# Substitutions in an antibody Fv against a DUF2789 protein

The target is a small DUF2789 domain-containing protein from Gammaproteobacteria. Its modelled binding site spans helices and loops, mixing acidic and hydrophobic side chains.

Target sequence: MLGDIEYNINELFKQLGLECSDEAVDTFIKANQLPEEVKLVEAPFWTEQQRAFLKEEYKLDAVWTGPIDELNSRLHSDNMQN

Starting Fv: VH: QVQLLESGAELARPGASVKLSCKASGYSFTLFEMQWVRQRPGQGLEWIGAIYVFNGDTRYSQKFKGKATLTADTSSSTASMQLSSLASEDSAVYYCARGWPAMDYWGQGTSVTVSS VL: DIQMTQSPSSLSASLGGKVTITCKANQDIRKILAWYQHKPGKGPRLLIYYASRLGSGISSRFSGSGSGRDYSFSISNLEPEDAATYYCLQFLDPPSTFGGGTKLEIK

Predicted starting complex, target first:
């Protein structure tokens, strides 16, 4: 069962303790765009627990690696417009 | 339209507590943080703290730990700040502001006056 | 805590002119800086965030720049409504901290 289900960005938000509907995800990303110089894990809006989760799951090449890459890309999308 | 409507002016004696409210409208209340800032007479702006409305998690400036307590009530779309053990130094205008982490919409401010 | 040194503390300028205000942080803040306009009796208004991005509905007469520790904010083609106090805010690390403010008078 779990091996057949791809983890997505909505489930990532749920694991982070954030409201995880499509609207909530889109609103968060639009409101919290990061400058090019700030990596996802360095962002000011993470709690220590959230930051630790992101670092650990990415380092371990876990099922969350894809959603974390998507979140990082989408949080930097405004930089690509120039 | 996003609107933050703050409660009316407060007059209090030293040692008392007051609870300031900030009613939000025009957006989904649980999707944003609510932050609080003050301005003492003749001074600049000071950040107090923030609450993530969805789960109630709070962050405080060290200066305001034990002084300010932030809460939110999703059923009334209202964020609140309680100020305890009031002293004359707590006389200020207090603002609520929506944002994560930048503050993009602000209330009009609530004046708190502490006098004997 | 990150300290923000804002200058000047006050200035006067003529209609149609240009002013520049600076903020210096005591450490690198990675462009995690905003600029606010504050008028008596009203809440502050967000003008610029991430050092250079315009807030929603904000005139391009307002601009910001900078990196590292050194940031600038400018208002061009000054209008009477620009008379206000202006603040920078770093929001990289809690507690978020404001600069001391700059009071702008229009003559």
């Amino acid at each position: 069962m779990l091996g057949d289900i791809e983890y997505n960005i909505n489930e990532l938000f749920k694991q982070l303790g954030l409201e995880c509907s499509d609207e909530a995800v889109d609103t968060f990303i639009k409101a919290n765009q990061l400058p090019e110089e700030v990596k996802l894990v360095e962002a000011p809006f993470w709690t220590e627990q959230q930051r630790a989760f992101l670092k650990e799951e990415y380092k371990l090449d876990a099922v969350w690696t894809g959603p974390i890459d998507e979140l990082n890309s989408r949080l930097h999308s405004d930089n690509m417009q120039n | 339209q996003v609107q933050l409507l703050e409660s009316g002016a407060e007059l209090a004696r030293p040692g008392a507590s007051v609870k300031l409210s900030c009613k939000a409208s025009g957006y989904s209340f649980t999707l944003f943080e609510m932050q609080w800032v003050r301005q003492r007479p003749g001074q600049g702006l000071e950040w107090i703290g923030a609450i993530y409305v969805f789960n109630g998690d709070t962050r405080y400036s060290q200066k305001f730990k034990g002084k300010a307590t932030l809460t939110a009530d999703t059923s009334s779309s209202t964020a609140s700040m309680q100020l305890s053990s009031l002293a004359s130094e707590d006389s200020a205008v207090y603002y609520c502001a929506r944002g994560w982490p930048a503050m993009d919409y602000w209330g009009q401010g609530t004046s708190v006056t502490v006098s004997s | 805590d990150i300290q923000m040194t804002q200058s000047p503390s006050s200035l006067s300028a003529s209609l149609g002119g240009k002013v520049t205000i600076t903020c210096k942080a005591n450490q690198d803040i990675r462009k995690i800086l905003a600029w606010y306009q504050h008028k008596p009796g009203k809440g502050p208004r967000l003008l610029i965030y991430y050092a250079s991005r315009l807030g929603s509905g904000i005139s391009s007469r307002f601009s910001g720049s900078g990196s590292g520790r050194d940031y600038s904010f400018s208002i061009s083609n000054l209008e009477p409504e620009d008379a206000a106090t202006y603040y920078c805010l770093q929001f990289l690390d809690p507690p978020s901290t404001f600069g001391g403010g700059t009071k702008l008078e229009i003559k």

Antibody residues carry H: for the heavy chain or L: for the light chain, numbered sequentially along each, while target residues have no prefix. Initially, the heavy chain faces the stretch from G17 to N32, along with P44 and F45, and the light chain lies mainly over Q33 to P44. All structures and outcomes here come from computation, with nothing measured at the bench. Each round is compared with the baseline, the best design so far.

## Round 1: H:F54→Y

H:F54→Y in CDR-H2 leaves the ranking about the same. Phenylalanine rests against G17, L18 and E19, and tyrosine keeps the L18 and E19 contacts without forming a hydrogen bond to the target. The starting design remains the baseline.

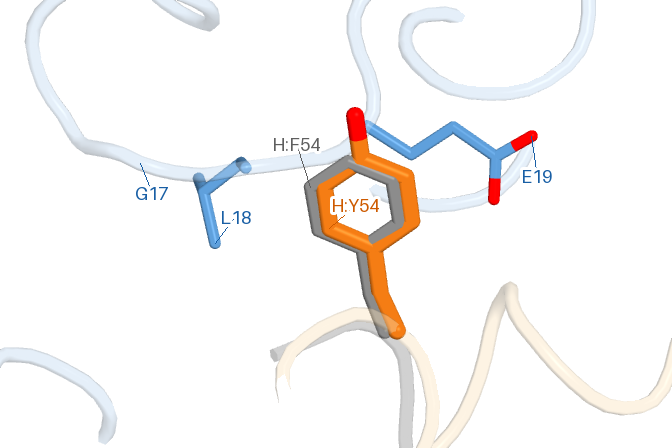
H:F54→Y is shown beside target G17, L18 and E19, with the old side chain gray, the new one orange and target residues blue. Only one of the repeated predictions is pictured each time, with dashes for its possible hydrogen bonds; only those that persist from model to model count as bonds in the text.

## Round 2: L:Y50→A

With L:Y50→A in CDR-L2, the modelled interface deteriorates sharply. Tyrosine covers Q33, L34 and P35, which a methyl group probably cannot span. The variant has no reliable pose to confirm this, and tyrosine stays.

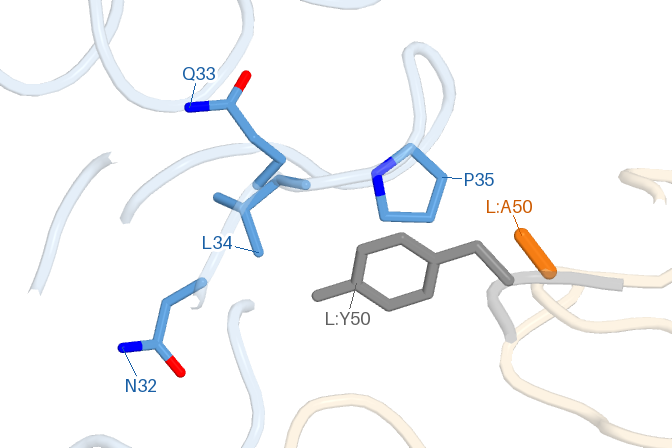
L:Y50→A is shown with target N32, Q33, L34 and P35.

## Round 3: H:T30→V + L:K31→S

The pair H:T30→V + L:K31→S, in CDR-H1 and CDR-L1, ranks level with the baseline. Threonine's hydrogen bond to E19 and lysine's salt bridge to E37 disappear, and neither replacement makes a lasting contact. Both polar links seem dispensable here, but the baseline is unchanged.

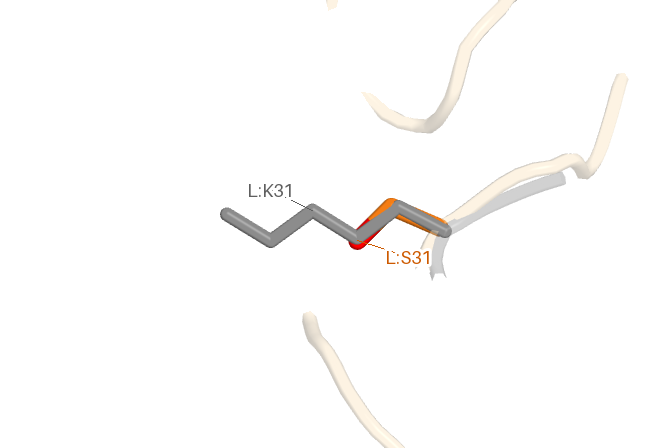
L:K31→S is shown with the old binder laid onto the new pose, without target residues.

## Round 4: H:L31→F

H:L31→F in CDR-H1 improves the modelled interface greatly. Leucine lies against E19, A24 and T27, and phenylalanine keeps these contacts while reaching E23. The broad ring plausibly covers more of the helix surface around the small A24. This variant becomes the baseline.

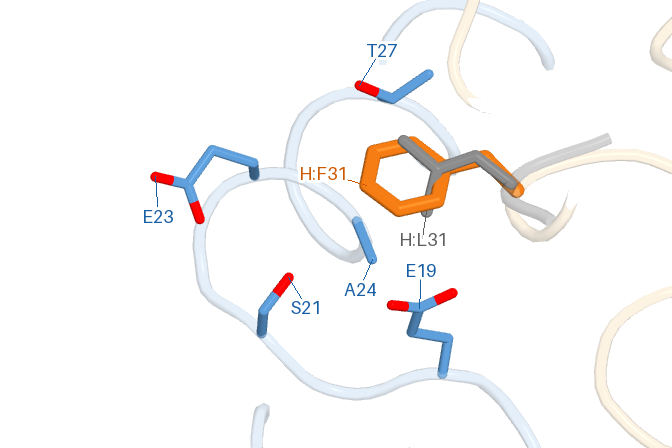
H:L31→F is shown with target E19, E23, A24 and T27.

## Round 5: H:Y52→R

The design ranks far lower with H:Y52→R in CDR-H2. Tyrosine both presses against L18 and hydrogen-bonds to the E19 backbone. Flexible, charged arginine may be unable to do both jobs, even near acidic residues, though its placement is too uncertain to tell. Tyrosine is retained.

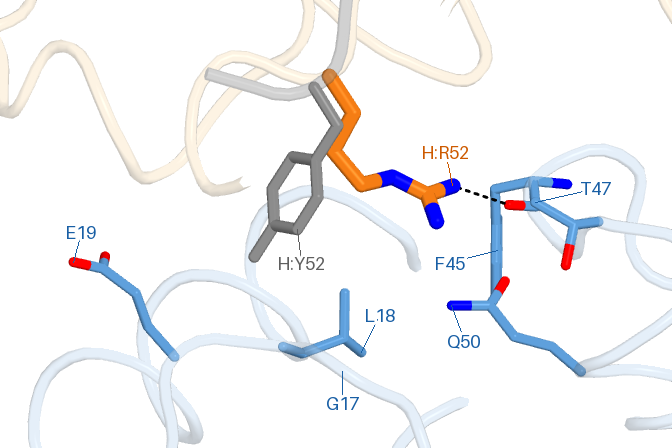
H:Y52→R is shown with target residues including G17, L18, E19 and F45.

## Round 6: H:F31→L + L:R30→K

Combining H:F31→L + L:R30→K, in CDR-H1 and CDR-L1, lowers the ranking. Leucine gives up the E23 contact. Lysine preserves arginine's salt bridge to E42 but loses its hydrogen bond to the E37 backbone. Round 4 makes the missing ring a likely contributor, and the pair is dropped.

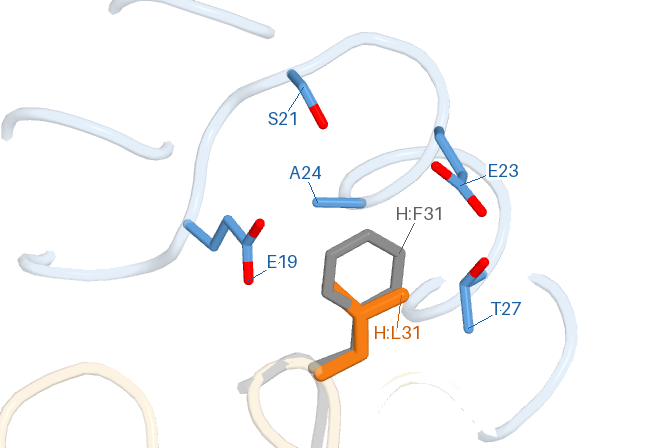
H:F31→L is shown with target E19, E23, A24 and T27.

## Round 7: L:R30→K + L:L92→R

With L:R30→K + L:L92→R, in CDR-L1 and CDR-L3, the modelled interface improves. Lysine again keeps the E42 salt bridge without the E37 backbone bond. Leucine grazes E42 and P44, whereas the arginine replacing it grazes only P44.

Elsewhere, H:W100 gains L18 and H:P101 settles against P44 and F45, while L:I32 leaves P35 and L:Y50 leaves Q33. Added positive charge may suit this acidic target, or the shifted packing may matter, but neither substitution can be credited alone. Both enter the baseline.

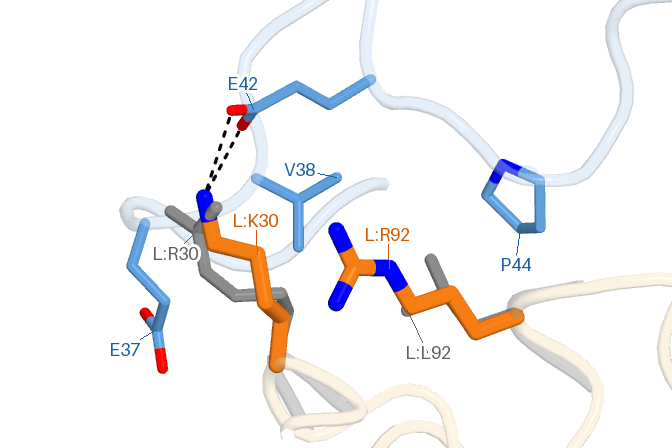
L:R30→K + L:L92→R is shown with target E37, V38, E42 and P44.

## Round 8: H:F31→M + H:W100→T

H:F31→M + H:W100→T, in CDR-H1 and CDR-H3, ranks lower. Methionine touches the same residues as phenylalanine, but threonine meets only A31 where tryptophan covers L18, F28 and F45. H:P101 also loses P44 and F45, and L:R53 its bond to Q33, although L:Y50 gains L34. Reduced hydrophobic cover is a plausible cause, and neither substitution is kept.

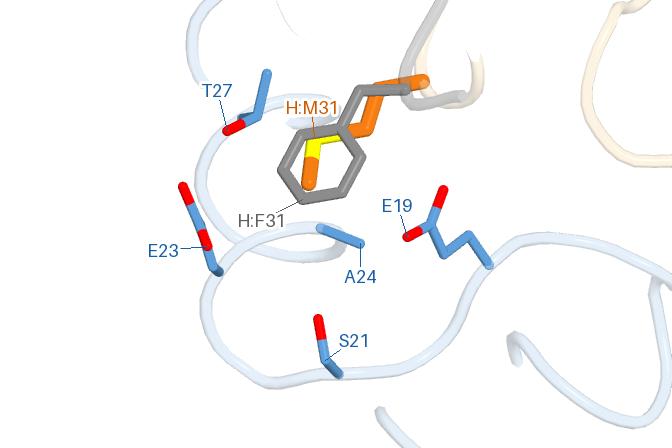
H:F31→M is shown with target E19, E23, A24 and T27.

## Round 9: L:Y50→D

L:Y50→D in CDR-L2 sends the design far down the ranking. The baseline tyrosine now lies against P35 and P44, and the variant cannot be placed with confidence. Like alanine, aspartate lacks a ring to cover these prolines, and its charge may be an added burden. Tyrosine stays.

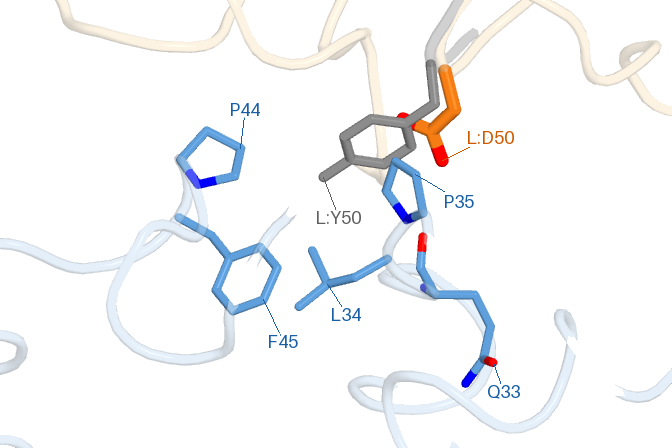
L:Y50→D is laid onto the earlier design's pose, near target Q33, L34, P35, P44 and F45.

## Round 10: H:F54→W + L:L92 position, R92→E

The modelled interface deteriorates greatly with H:F54→W + L:R92→E, in CDR-H2 and CDR-L3. Tryptophan keeps the L18 and E19 contacts, and glutamate brushes P44 as arginine does, so the local contacts explain little. Farther away, H:P101 loses P44 and F45. Charge repulsion or the bulkier ring could be responsible, and both substitutions are discarded.

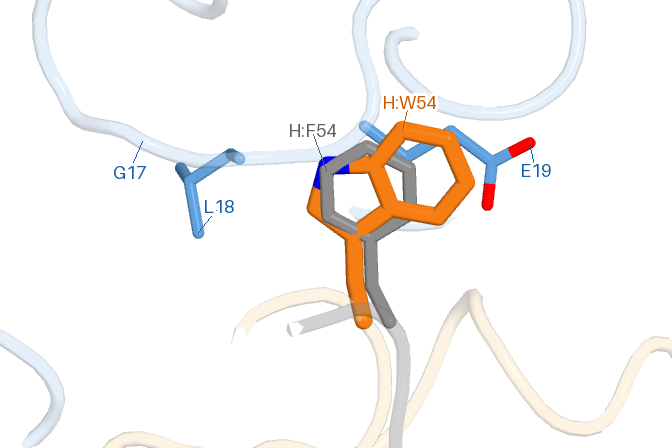
H:F54→W is shown with target G17, L18 and E19.

## Round 11: H:P101→E + L:K30→N

H:P101→E + L:K30→N, in CDR-H3 and CDR-L1, ranks far lower. In the baseline, proline fits against P44 and F45, and lysine pairs with E42. The variant yields no dependable pose, but placing an acid by a hydrophobic patch and removing a salt bridge could each be costly. The baseline stands.

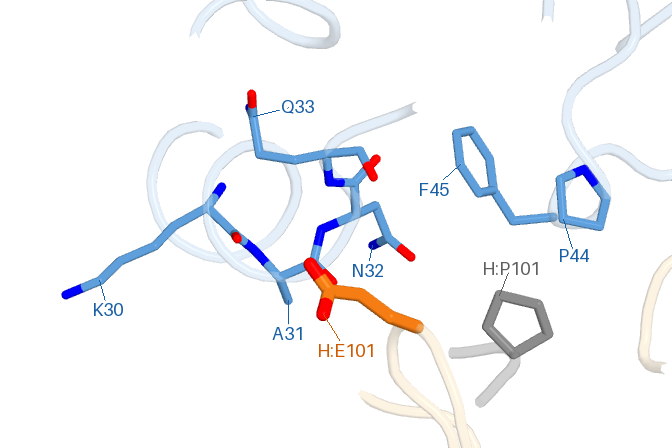
H:P101→E is laid onto the earlier design's pose, near target residues including N32, P44 and F45.

## Round 12: H:P101→A + L:S96→W

The design ranks higher with H:P101→A + L:S96→W, in CDR-H3 and CDR-L3. Alanine retains proline's contact with P44 but not F45. Serine has no consistent target contact, while tryptophan just reaches P44. These small changes do not clearly explain the gain, although the loops may fit together differently. The pair is carried forward.

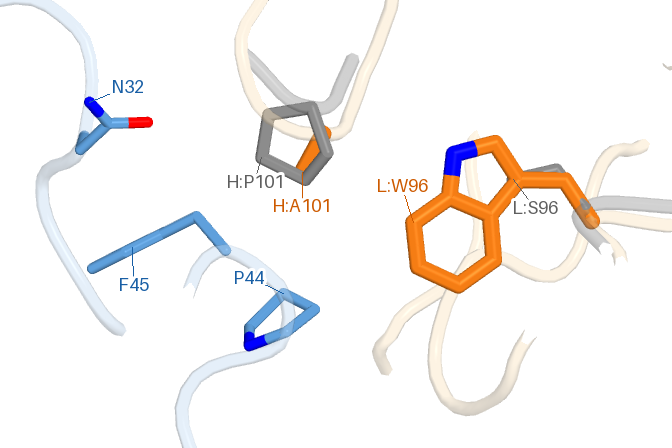
H:P101→A + L:S96→W is shown with target N32, P44 and F45.

## Round 13: H:F54→N + L:R53→Q

Under H:F54→N + L:R53→Q, in CDR-H2 and CDR-L2, the modelled interface deteriorates. Phenylalanine's packing against L18 and E19 dwindles to a light touch on E19. Arginine rests on P35 and hydrogen-bonds to the backbone of Q33 and L34, whereas glutamine merely skims P35. Either loss could matter, and the pair is set aside.

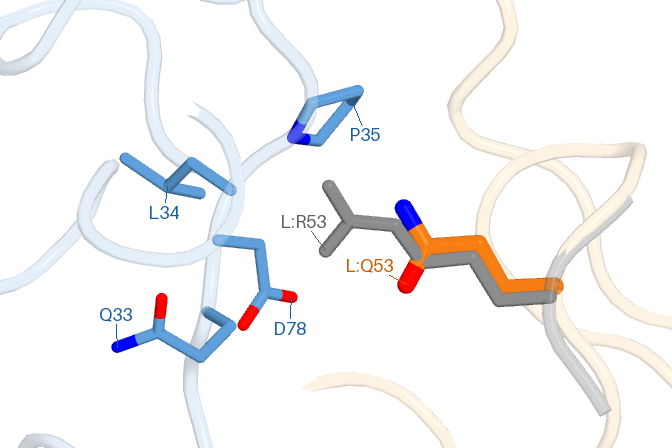
L:R53→Q is shown with target Q33, L34, P35 and D78.

## Round 14: H:F31→Y

H:F31→Y in CDR-H1 leaves the ranking essentially unchanged. Both rings cover E19, E23, A24 and T27, and tyrosine adds a hydrogen bond to E23. That bond may do little more than replace bonds to water. The baseline keeps phenylalanine.

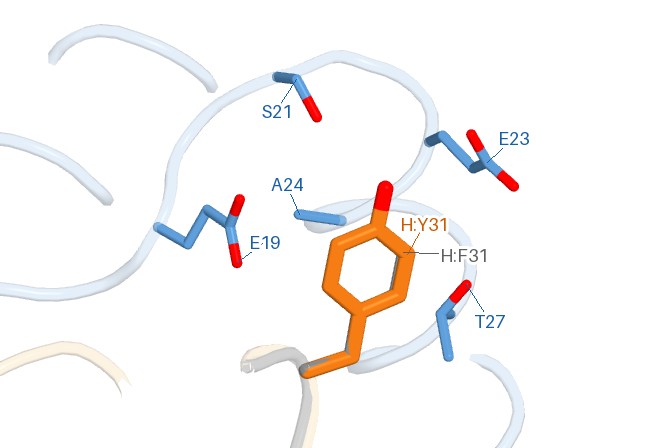
H:F31→Y is shown with target E19, E23, A24 and T27.

## Round 15: L:K31→H + L:F91→M

L:K31→H + L:F91→M, in CDR-L1 and CDR-L3, ranks much lower. Histidine trades the E37 salt bridge for a hydrogen bond and adds contact with P35. Methionine scarcely reaches P44, against which phenylalanine packs.

H:A101 also leaves P44 and its backbone bonds to N32, H:W100 gains F45, and L:R53 loses its bonds to Q33 and L34. A looser fit around these target loops may explain the drop, though neither substitution is tested alone. Both are rejected.

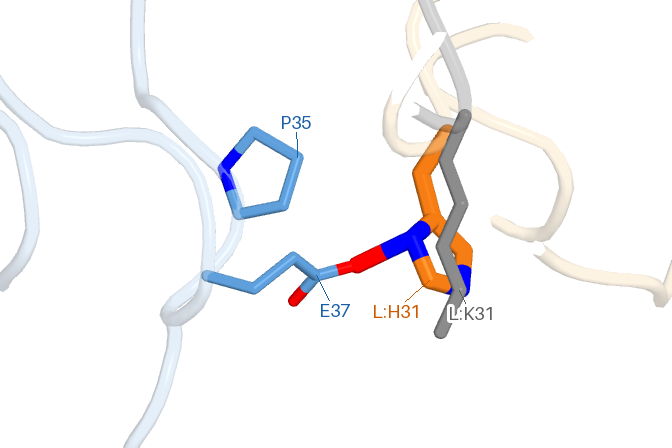
L:K31→H is shown with target P35 and E37.

## Round 16: L:K31→M + L:Y50→F

The ranking holds steady with L:K31→M + L:Y50→F, in CDR-L1 and CDR-L2. Methionine stays against E37 without lysine's salt bridge. Phenylalanine keeps tyrosine's P35 and P44 contacts and adds L34 and V38. The charge and hydroxyl may be unnecessary, or the extra packing may offset their loss. The baseline is retained.

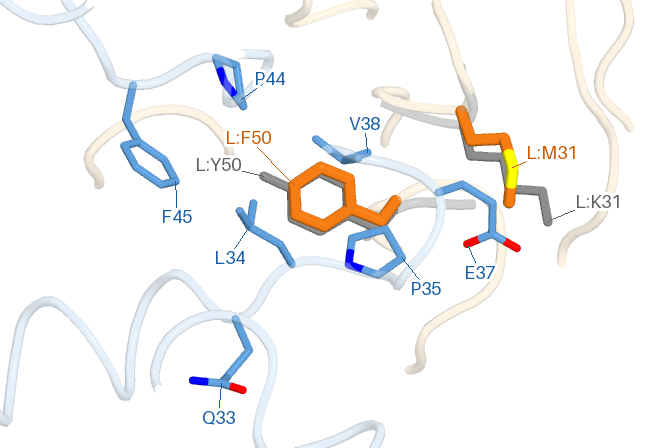
L:K31→M + L:Y50→F is shown with target residues including L34, P35, E37, V38 and P44.

## The resulting design

The best design comes from round 12 and carries H:L31→F + H:P101→A + L:R30→K + L:L92→R + L:S96→W. It ranks far higher than the start, and its interface is predicted with confidence.

Final Fv: VH: QVQLLESGAELARPGASVKLSCKASGYSFTFFEMQWVRQRPGQGLEWIGAIYVFNGDTRYSQKFKGKATLTADTSSSTASMQLSSLASEDSAVYYCARGWAAMDYWGQGTSVTVSS VL: DIQMTQSPSSLSASLGGKVTITCKANQDIKKILAWYQHKPGKGPRLLIYYASRLGSGISSRFSGSGSGRDYSFSISNLEPEDAATYYCLQFRDPPWTFGGGTKLEIK

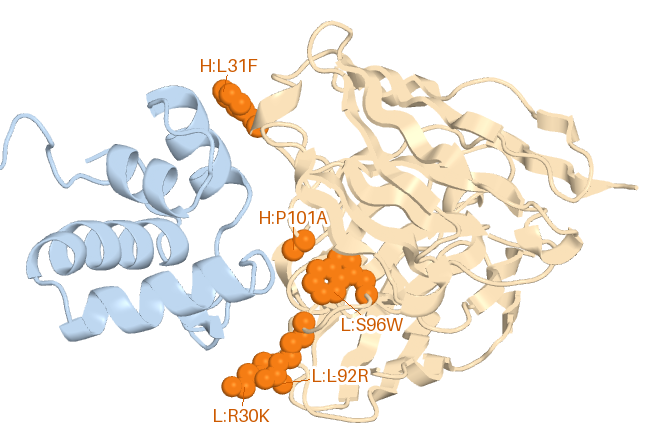
The final complex shows the target in pale blue and the binder in pale orange, with side chains that differ from the start as orange spheres.

## What this target wants from a binder

The predictions favor aromatic cover across the site. Phenylalanine or tyrosine suits both H:31, over the helix at E23, A24 and T27, and H:54, beside L18 and E19. H:Y52 combines packing with a backbone hydrogen bond, and L:50 appears to need a ring against P35 and P44. Paired substitutions suggest, less directly, keeping H:W100 against L18 and F28, L:F91 against P44, and a small H:A101 together with L:W96.

Among polar residues, the favored design has L:K30 opposite E42, L:R53 along the backbone of Q33 and L34, and arginine at L:92. The polar links from H:T30 and L:K31 seem optional.

The predictions argue against removing the ring at L:50 or placing arginine at H:52. They also discourage new negative charge facing this acidic target, since every variant with an acid at L:50, L:92 or H:101 ranks far lower, although the latter two are tested only alongside another substitution.